The binder, an antibody Fv, covered a patch of beta strands, a connecting loop and the side of a neighboring helix on a PqqD family protein from Methylomarinovum. Nothing here rests on binding measurements; every structure and effect was predicted.

Target sequence: MNRQQRYHIPDYVLFQQLENETVLLNLEDGYYYGLDDLGTRIWQMLKQGDSLGECLEWILENYEVSPEQAEKDLEALIRHMTEKGLIEPAGS

Starting design: VH: QVKLVESGGGVVQPGRSLRLSCEASGFTYNDNPMHWVRQAPGKGLEWVAVITFVGEKKYYADSVKGRFTISRDNSKNTVFMQMDSLRAEDTAVYYCHRIDYYLGRTFYYWGQGTLVTVSS VL: DIQMTQSPSTLSASVGDRVTITCRASQSIIDDLAWYQQKAGKAPKLLIYKGSSLESGVPSRFSGSGSETDFTLTISSLQPDDVATYYCQQHRSPSLTFGQGTKVEIK

The two are predicted to dock like this:
Amino acid sequence: MNRQQRYHIPDYVLFQQLENETVLLNLEDGYYYGLDDLGTRIWQMLKQGDSLGECLEWILENYEVSPEQAEKDLEALIRHMTEKGLIEPAGS
Amino acid sequence: QVKLVESGGGVVQPGRSLRLSCEASGFTYNDNPMHWVRQAPGKGLEWVAVITFVGEKKYYADSVKGRFTISRDNSKNTVFMQMDSLRAEDTAVYYCHRIDYYLGRTFYYWGQGTLVTVSS
Amino acid sequence: DIQMTQSPSTLSASVGDRVTITCRASQSIIDDLAWYQQKAGKAPKLLIYKGSSLESGVPSRFSGSGSETDFTLTISSLQPDDVATYYCQQHRSPSLTFGQGTKVEIK
């Protein structure tokens, strides 16, 4: 994991609160992508310009999880969002 | 409970028309893309059409372009497929099908299907 | 459209055999691939999503592997209940496409 990596949000991705759910709307593919509490927080951190290292530190401070599991879970989430065009790597 | 229910199938002669409906219920958001997929007797699954969210993008398989029209009535949570100029090769079970991305998970939904038979 | 080439079209094996089914996409679909089992008269049943993730309630003898263009469904020890037709589905593009299907039979 590159802990210095930052991401930007494509203009076609919108954040919405729908009743009891937080979702991202990708206007290019027409899908809503539902987020859990962790996904919502990480998304908001990435949108603010936080690095993966900062996201990982937040997870470790707020969840009872090993550093190895937290890194694995964060990597999976970032991979998922990137593959769906919900985030893009920013230049570092 | 989420559910997709197709209706409108039946037996018709070649060249005639049918309108299929797919009613969705129990979904948190109704505006995700909805697909039609068909399966001719003894054959594989064939994608037919999709209608996307409010951008109103519609895509069709080459085998049905110009003959089938997909549409949506969000007030009824229903997707339609108008099938004109039906041919014997359109004989199939027609499923509505939806994919939802939620909580880092992908969900796949299918209706039970409605049978369309085109024969003279 | 993204074409999915599935093989073999039919497969006959003994109970307990390891069975593999492959799908190849005409272009990268990353991991937007599902595997379905279909028994006669029923809608497809999801087995594997995201190329390799096992659906809840599906026996652990089923597994998926691969990414990008080449994907494999494996049944580690074929059982009588596994007699069915299997399909891969890509959902990377708005126009979904399916493999041609693999009919699995027991000798």
């Amino acid at each position: 994991m590159n802990r210095q990596q930052r991401y930007h949000i494509p203009d076609y991705v919108l954040f919405q609160q729908l009743e009891n759910e937080t979702v991202l709307l990708n206007l290019e593919d027409g899908y809503y992508y539902g987020l859990d509490d962790l996904g919502t927080r990480i998304w908001q951190m990435l949108k603010q310009g936080d690095s993966l290292g900062e996201c990982l530190e937040w997870i470790l401070e707020n969840y009872e999880v090993s550093p190895e599991q937290a890194e694995k879970d964060l990597e999976a989430l970032i991979r998922h969002m990137t593959e769906k065009g919900l985030i893009e790597p920013a230049g570092s | 409970q989420v559910k997709l229910v197709e209706s409108g199938g039946g037996v018709v002669q070649p060249g005639r028309s049918l309108r299929l409906s797919c009613e969705a219920s129990g979904f948190t958001y109704n505006d995700n893309p909805m697909h039609w997929v068909r399966q001719a007797p003894g054959k594989g699954l064939e994608w037919v059409a999709v209608i996307t969210f409010v951008g109103e993008k519609k895509y069709y398989a080459d085998s049905v372009k110009g003959r089938f029209t997909i549409s949506r009535d969000n007030s009824k949570n229903t997707v339609f497929m108008q099938m004109d100029s039906l041919r014997a090769e359109d004989t199939a079970v027609y499923y509505c099908h939806r994919i939802d991305y939620y909580l880092g998970r992908t969900f796949y939904y299918w209706g039970q299907g409605t049978l369309v038979t085109v024969s003279s | 459209d993204i074409q999915m080439t599935q093989s073999p079209s039919t497969l006959s094996a003994s109970v307990g055999d390891r069975v593999t089914i492959t799908c190849r996409a005409s272009q990268s679909i990353i991991d937007d691939l599902a595997w379905y089992q279909q028994k006669a008269g029923k809608a497809p049943k999801l087995l594997i999503y995201k190329g390799s993730s096992l659906e809840s309630g599906v026996p652990s003898r089923f597994s998926g592997s691969g990414s990008e263009t080449d994907f494999t469904l494996t049944i580690s020890s074929l059982q009588p209940d596994d007699v069915a037709t299997y399909y891969c589905q890509q959902h990377r593009s708005p126009s979904l496409t399916f493999g041609q299907g693999t009919k699995v039979e027991i000798k």

Residues are numbered sequentially along each chain, and binder residues are marked heavy or light. In the starting model, the heavy chain lay across the target's strands and loop, including L25 and the stretch from G30 to L35, while the light chain met the target's helix at E83 and K84.

The first design carried light D32S. The original aspartate, in CDR-L1, formed a salt bridge with target K84. The sequence containing this mutation was predicted to bind more loosely than the starting design, which was retained. The model could not place the variant reliably on the target. Serine is short and neutral, so losing the charge pair was the likely cause.

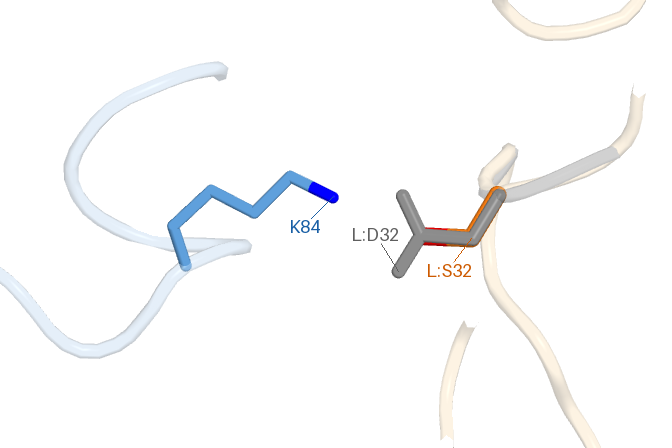
Light D32S near target K84, with the variant laid onto the earlier pose, the old side chain gray, the new one orange and the target blue. In every panel, a dashed line is a polar contact in that particular model; the text counts only contacts that most of the models share.

Heavy R105Y replaced a CDR-H3 arginine that had no stable contact with the target. The computed consequence for complex formation was little or no difference, and the mutation was not kept. Tyrosine also stayed clear of the target, which probably explained why a charge could be exchanged for an aromatic ring with so little effect.

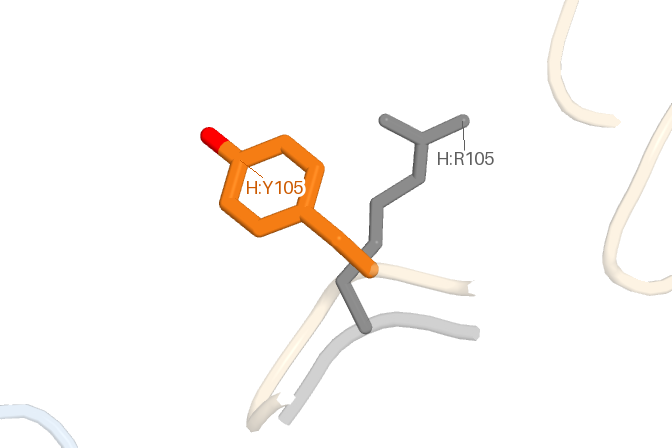
Heavy R105Y, with no target residue close enough to be drawn.

Heavy Y102E changed a CDR-H3 tyrosine that hydrogen bonded to target E21 and rested against both E21 and G34. This variant was expected to show weaker binding than the starting design and was set aside. No dependable arrangement of the complex emerged. Glutamate presumably gave up the ring's packing while bringing a negative charge close to the acidic target E21.

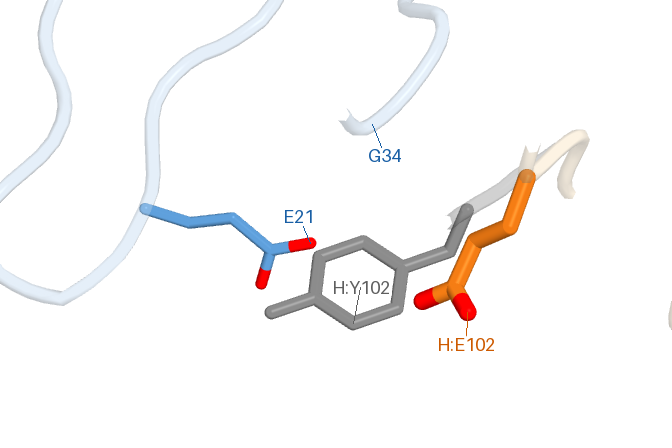
Heavy Y102E beside target E21 and G34.

Heavy N32S shortened a CDR-H1 asparagine that lay against target Y32 and hydrogen bonded to its backbone. Relative to the starting design, the mutation seemed in the model to disfavor complex formation, and it was dropped. The variant's position on the target was uncertain. Serine can also form hydrogen bonds, but it may have been too short to reach the same backbone partner.

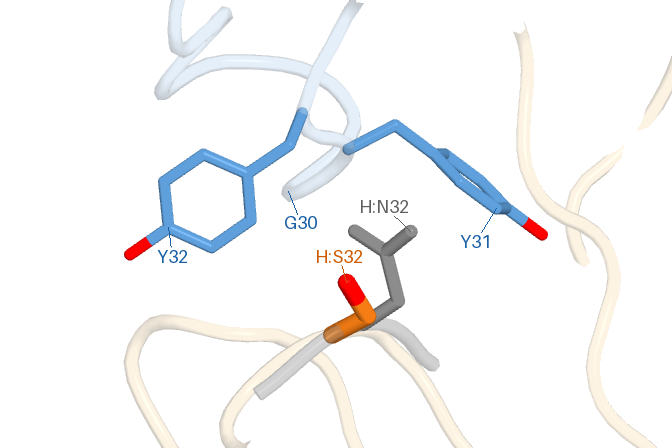
Heavy N32S beside target G30, Y31 and Y32.

Light D31V removed a CDR-L1 aspartate that sat near the like charge of target E83. The sequence containing it was predicted to bind more loosely, so the starting design remained the best design so far. Again the model settled on no trustworthy complex. Relieving a repulsion would ordinarily help, and the contacts did not explain this result. The aspartate may have supported the shape or hydration of its own loop.

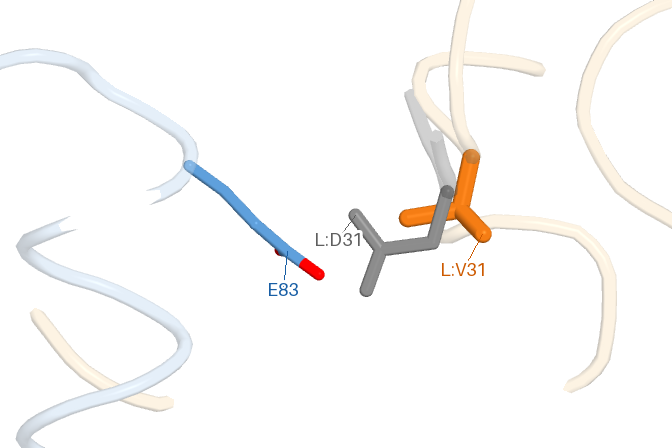
Light D31V near target E83.

Heavy T52I altered a CDR-H2 threonine with no persistent target contact. The predicted consequence for complex formation was a large gain, and this became the best design so far. Isoleucine only grazed target D29 and G30. Elsewhere, heavy D31 came to rest against target Y32, and heavy P33 lost touch with target G30. Such light contact hardly accounted for the size of the gain, so the larger, nonpolar side chain may have helped by settling the neighboring binder loops.

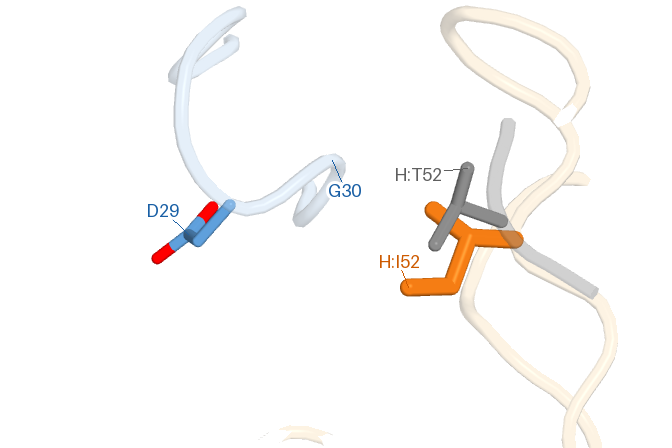
Heavy T52I beside target D29 and G30.

The next design combined heavy D31E + N32P + V54L + I99R. Beforehand, heavy D31 lay against target Y32, heavy N32 bonded to that residue's backbone, heavy V54 nestled against target L25, L27 and G30, and heavy I99 brushed target Y31. The variant was expected to bind far more weakly than the best design so far and was discarded.

Heavy E31 and P32 both touched target Y32, but proline could not supply the asparagine's hydrogen bond. Heavy L54 lost contact with the target, while heavy R99 packed against and hydrogen bonded to target Y31. The light chain's contacts shifted too: light K50 gained a salt bridge to target E83, but light I30 and R92 let go of that residue. The new polar contacts apparently did not offset the losses, though no single mutation could be blamed from this design.

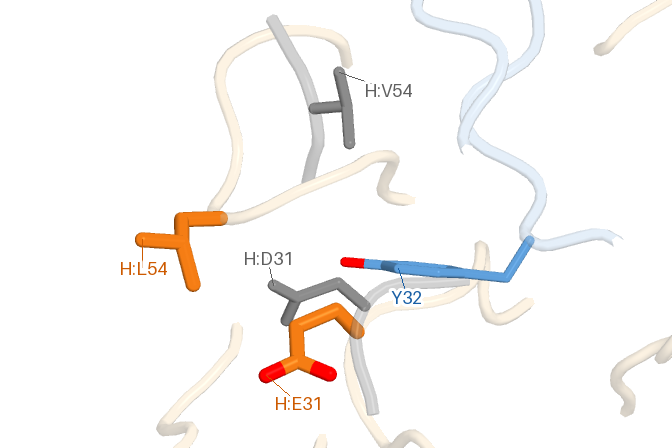
Heavy V54L and D31E with target Y32, the old binder laid onto the new pose.

Heavy V54L was then made alone, replacing the CDR-H2 valine that met target L25, L27 and G30. Relative to the best design so far, it was predicted to disfavor complex formation and was not kept. Leucine again failed to hold contact, although heavy F53 now packed against target L27 and G30, and heavy P33 against G30. The site seemed to suit compact, beta-branched valine, with the longer leucine forcing a less favorable arrangement.

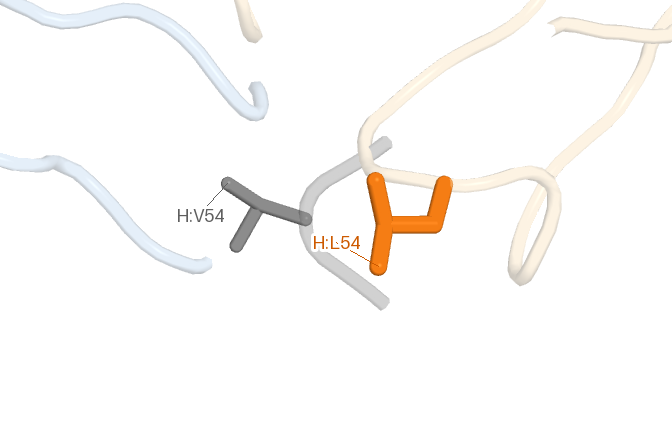
Heavy V54L, with the old binder laid onto the new pose and no target residue close enough to be drawn.

Heavy P33V replaced a CDR-H1 proline that leaned on target Y31. The sequence containing it was predicted to bind much more loosely and was rejected. Valine still touched target Y31, but heavy N32 lost its backbone hydrogen bond to target Y32, heavy Y101 left target K84, and heavy Y102 left target L35. New contacts from heavy I52, K57 and Y102 evidently did not compensate. Proline restricts the backbone, and it probably held the loop in a shape on which other contacts depended.

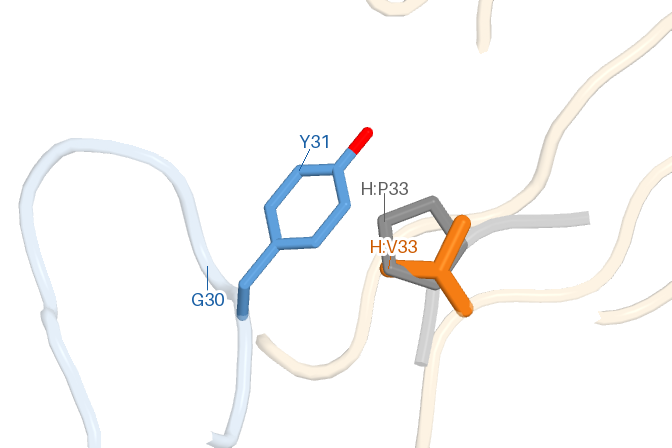
Heavy P33V beside target G30 and Y31.

Heavy G104L added a side chain to a CDR-H3 glycine that only skimmed target H80. The computed consequence for complex formation was a gain, and the mutation was carried forward alongside heavy T52I. Leucine packed against target A76 and H80. The backbone of heavy L103 also gained a hydrogen bond to target H80, and heavy P33 regained target G30. The leucine most likely covered helix surface that glycine had left open.

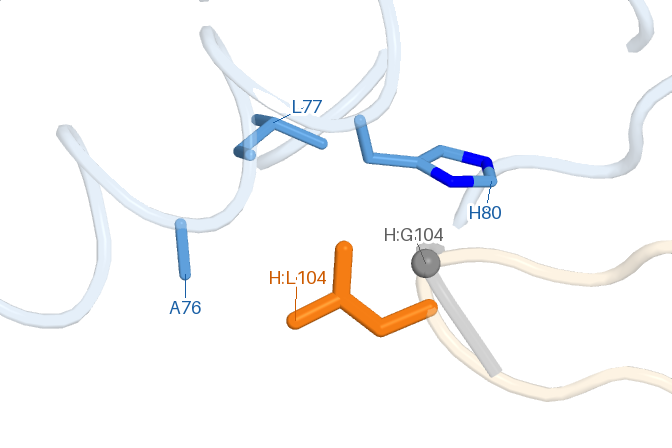
Heavy G104L beside target A76, L77 and H80.

Heavy D31E was next made on its own, lengthening the CDR-H1 aspartate that rested on target Y32. This variant was expected to show weaker binding than the best design so far, and aspartate stayed. Glutamate kept the same contact and charge, so the contacts offered no explanation. Its extra flexibility may have carried a cost.

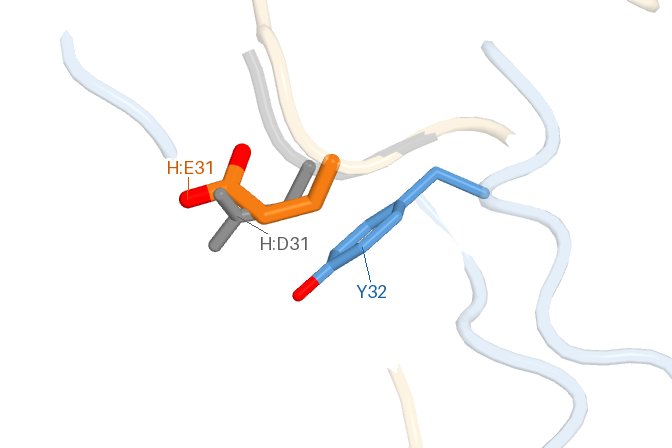
Heavy D31E beside target Y32.

Light I30Y changed a CDR-L1 isoleucine that packed against target E83. Relative to the best design so far, the mutation was predicted to favor complex formation, and it joined the two retained heavy mutations. Tyrosine touched the same glutamate and gained no new partner. Its broad ring and polar hydroxyl may have suited this charged surface better than a purely aliphatic side chain did.

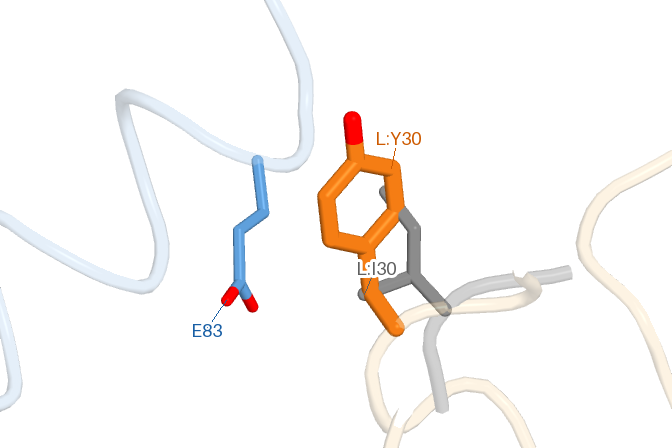
Light I30Y beside target E83.

Light S52T modified a CDR-L2 serine that made no lasting contact with the target. The sequence containing it was predicted to bind about as tightly as the best design so far, and it was not adopted. Threonine likewise stayed off the target, so its extra methyl group presumably had nothing there to pack against.

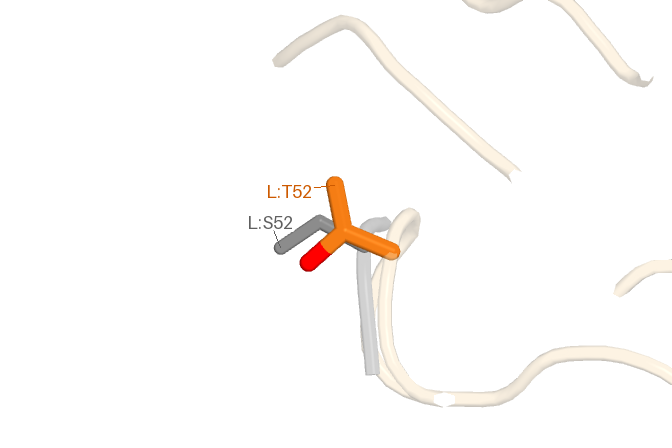
Light S52T, with no target residue close enough to be drawn.

Another design combined heavy I52R + G55K + L103G + Y108L. Heavy I52 had grazed target D29 and G30, while heavy G55 and Y108 had no regular target contact. Heavy L103 had packed against target L35 and D36 and used its backbone to hydrogen bond with target G34 and H80. The predicted consequence for complex formation was a gain, and all four mutations were carried forward.

Heavy R52 hydrogen bonded to the backbone of target L27 and E28 and lay against D29 and G30, plausibly a good match between a long, positive side chain and an acidic loop. Heavy K55 packed on target L27, and heavy L108 remained out of contact. Heavy G103 gave up the leucine's packing but kept its backbone hydrogen bonds. Meanwhile, heavy Y29 traded contacts with target L18 and E21 for a hydrogen bond to the backbone of target G34. Because the mutations came together, none could be credited alone.

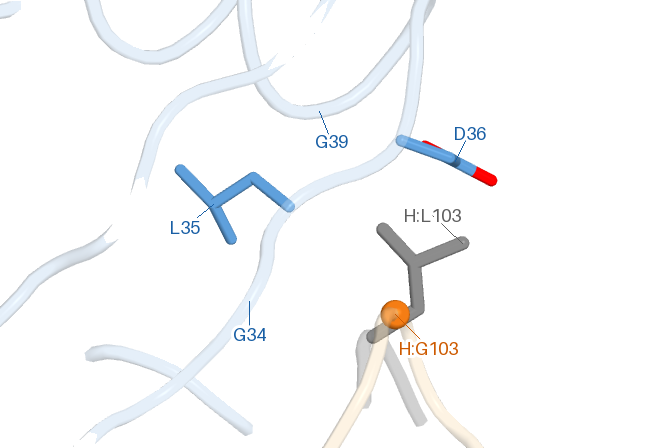
Heavy L103G beside target G34, L35, D36 and G39.

Heavy K55Y + Y101Q + G103L was then combined with light Y30G. Heavy K55 had touched target L27, and light Y30 had touched target E83. Heavy Y101 had packed against target Y31, Y33 and K84, with hydrogen bonds to K84 and, backbone to backbone, to G34. Heavy G103 had bonded through its backbone to target G34 and H80. The variant was expected to bind far more weakly than the best design so far and was discarded.

The model found no convincing placement for it. Removing the aromatic rings of heavy Y101 and light Y30 was a plausible cause, particularly since leucine at heavy 103 had been accommodated earlier, but the effects could not be separated.

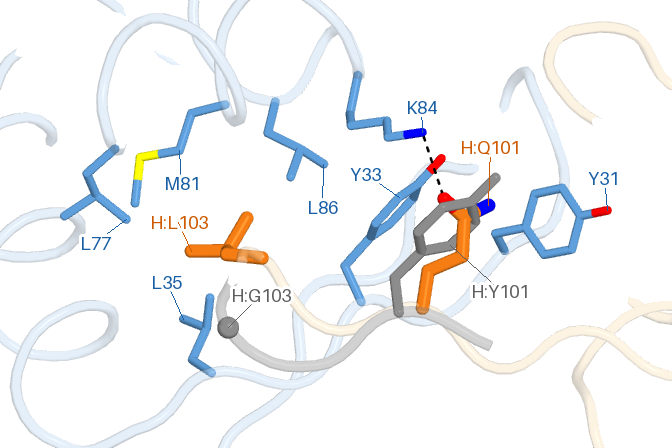
Heavy Y101Q and G103L among target Y31, Y33, L35, L77, M81, K84 and L86.

The best design overall thus differed from the start by heavy T52R + G55K + L103G + G104L + Y108L and light I30Y. It was predicted to bind far better than the starting design, and its interface was modelled with confidence.

Final design: VH: QVKLVESGGGVVQPGRSLRLSCEASGFTYNDNPMHWVRQAPGKGLEWVAVIRFVKEKKYYADSVKGRFTISRDNSKNTVFMQMDSLRAEDTAVYYCHRIDYYGLRTFLYWGQGTLVTVSS VL: DIQMTQSPSTLSASVGDRVTITCRASQSIYDDLAWYQQKAGKAPKLLIYKGSSLESGVPSRFSGSGSETDFTLTISSLQPDDVATYYCQQHRSPSLTFGQGTKVEIK

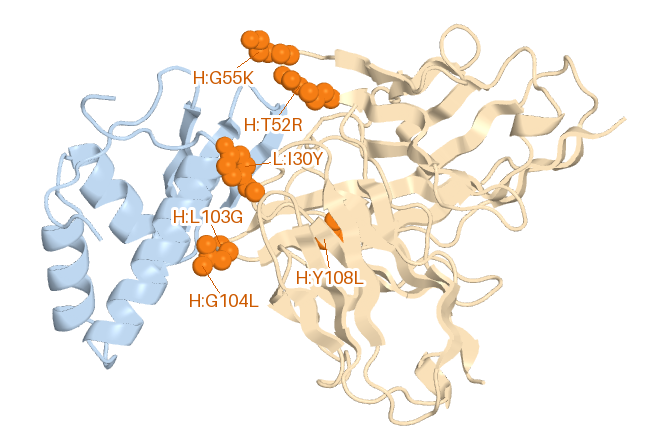
The final complex, with the target pale blue, the binder pale orange and the side chains that differ from the start shown as orange spheres.

Along the target's strands, the predictions favored hydrogen bonds to the backbone, flanked by close packing. Heavy N32 bonded to target Y32, apparently supported by a rigid proline at heavy 33, with aspartate preferred to glutamate at heavy 31. Heavy Y29, Y101 and G103 bonded to target G34, and tyrosines at heavy 101 and 102 covered the surrounding surface. Near target L25 and G30, the favored residues were a compact valine at heavy 54 and something larger than threonine at heavy 52: isoleucine, or arginine together with its companion mutations. On the helix, the predictions favored leucine at heavy 104 against target A76, L77 and H80, tyrosine at light 30 against target E83, and aspartate at light 32 opposite target K84.

The changes to avoid, by these predictions, were an acid at heavy 102, serine at heavy 32 or light 32, leucine at heavy 54, and valine at heavy 33 or light 31, even though the last removed an apparent charge clash. The single mutations that stayed clear of the target both before and after, at heavy 105 and light 52, offered no predicted benefit.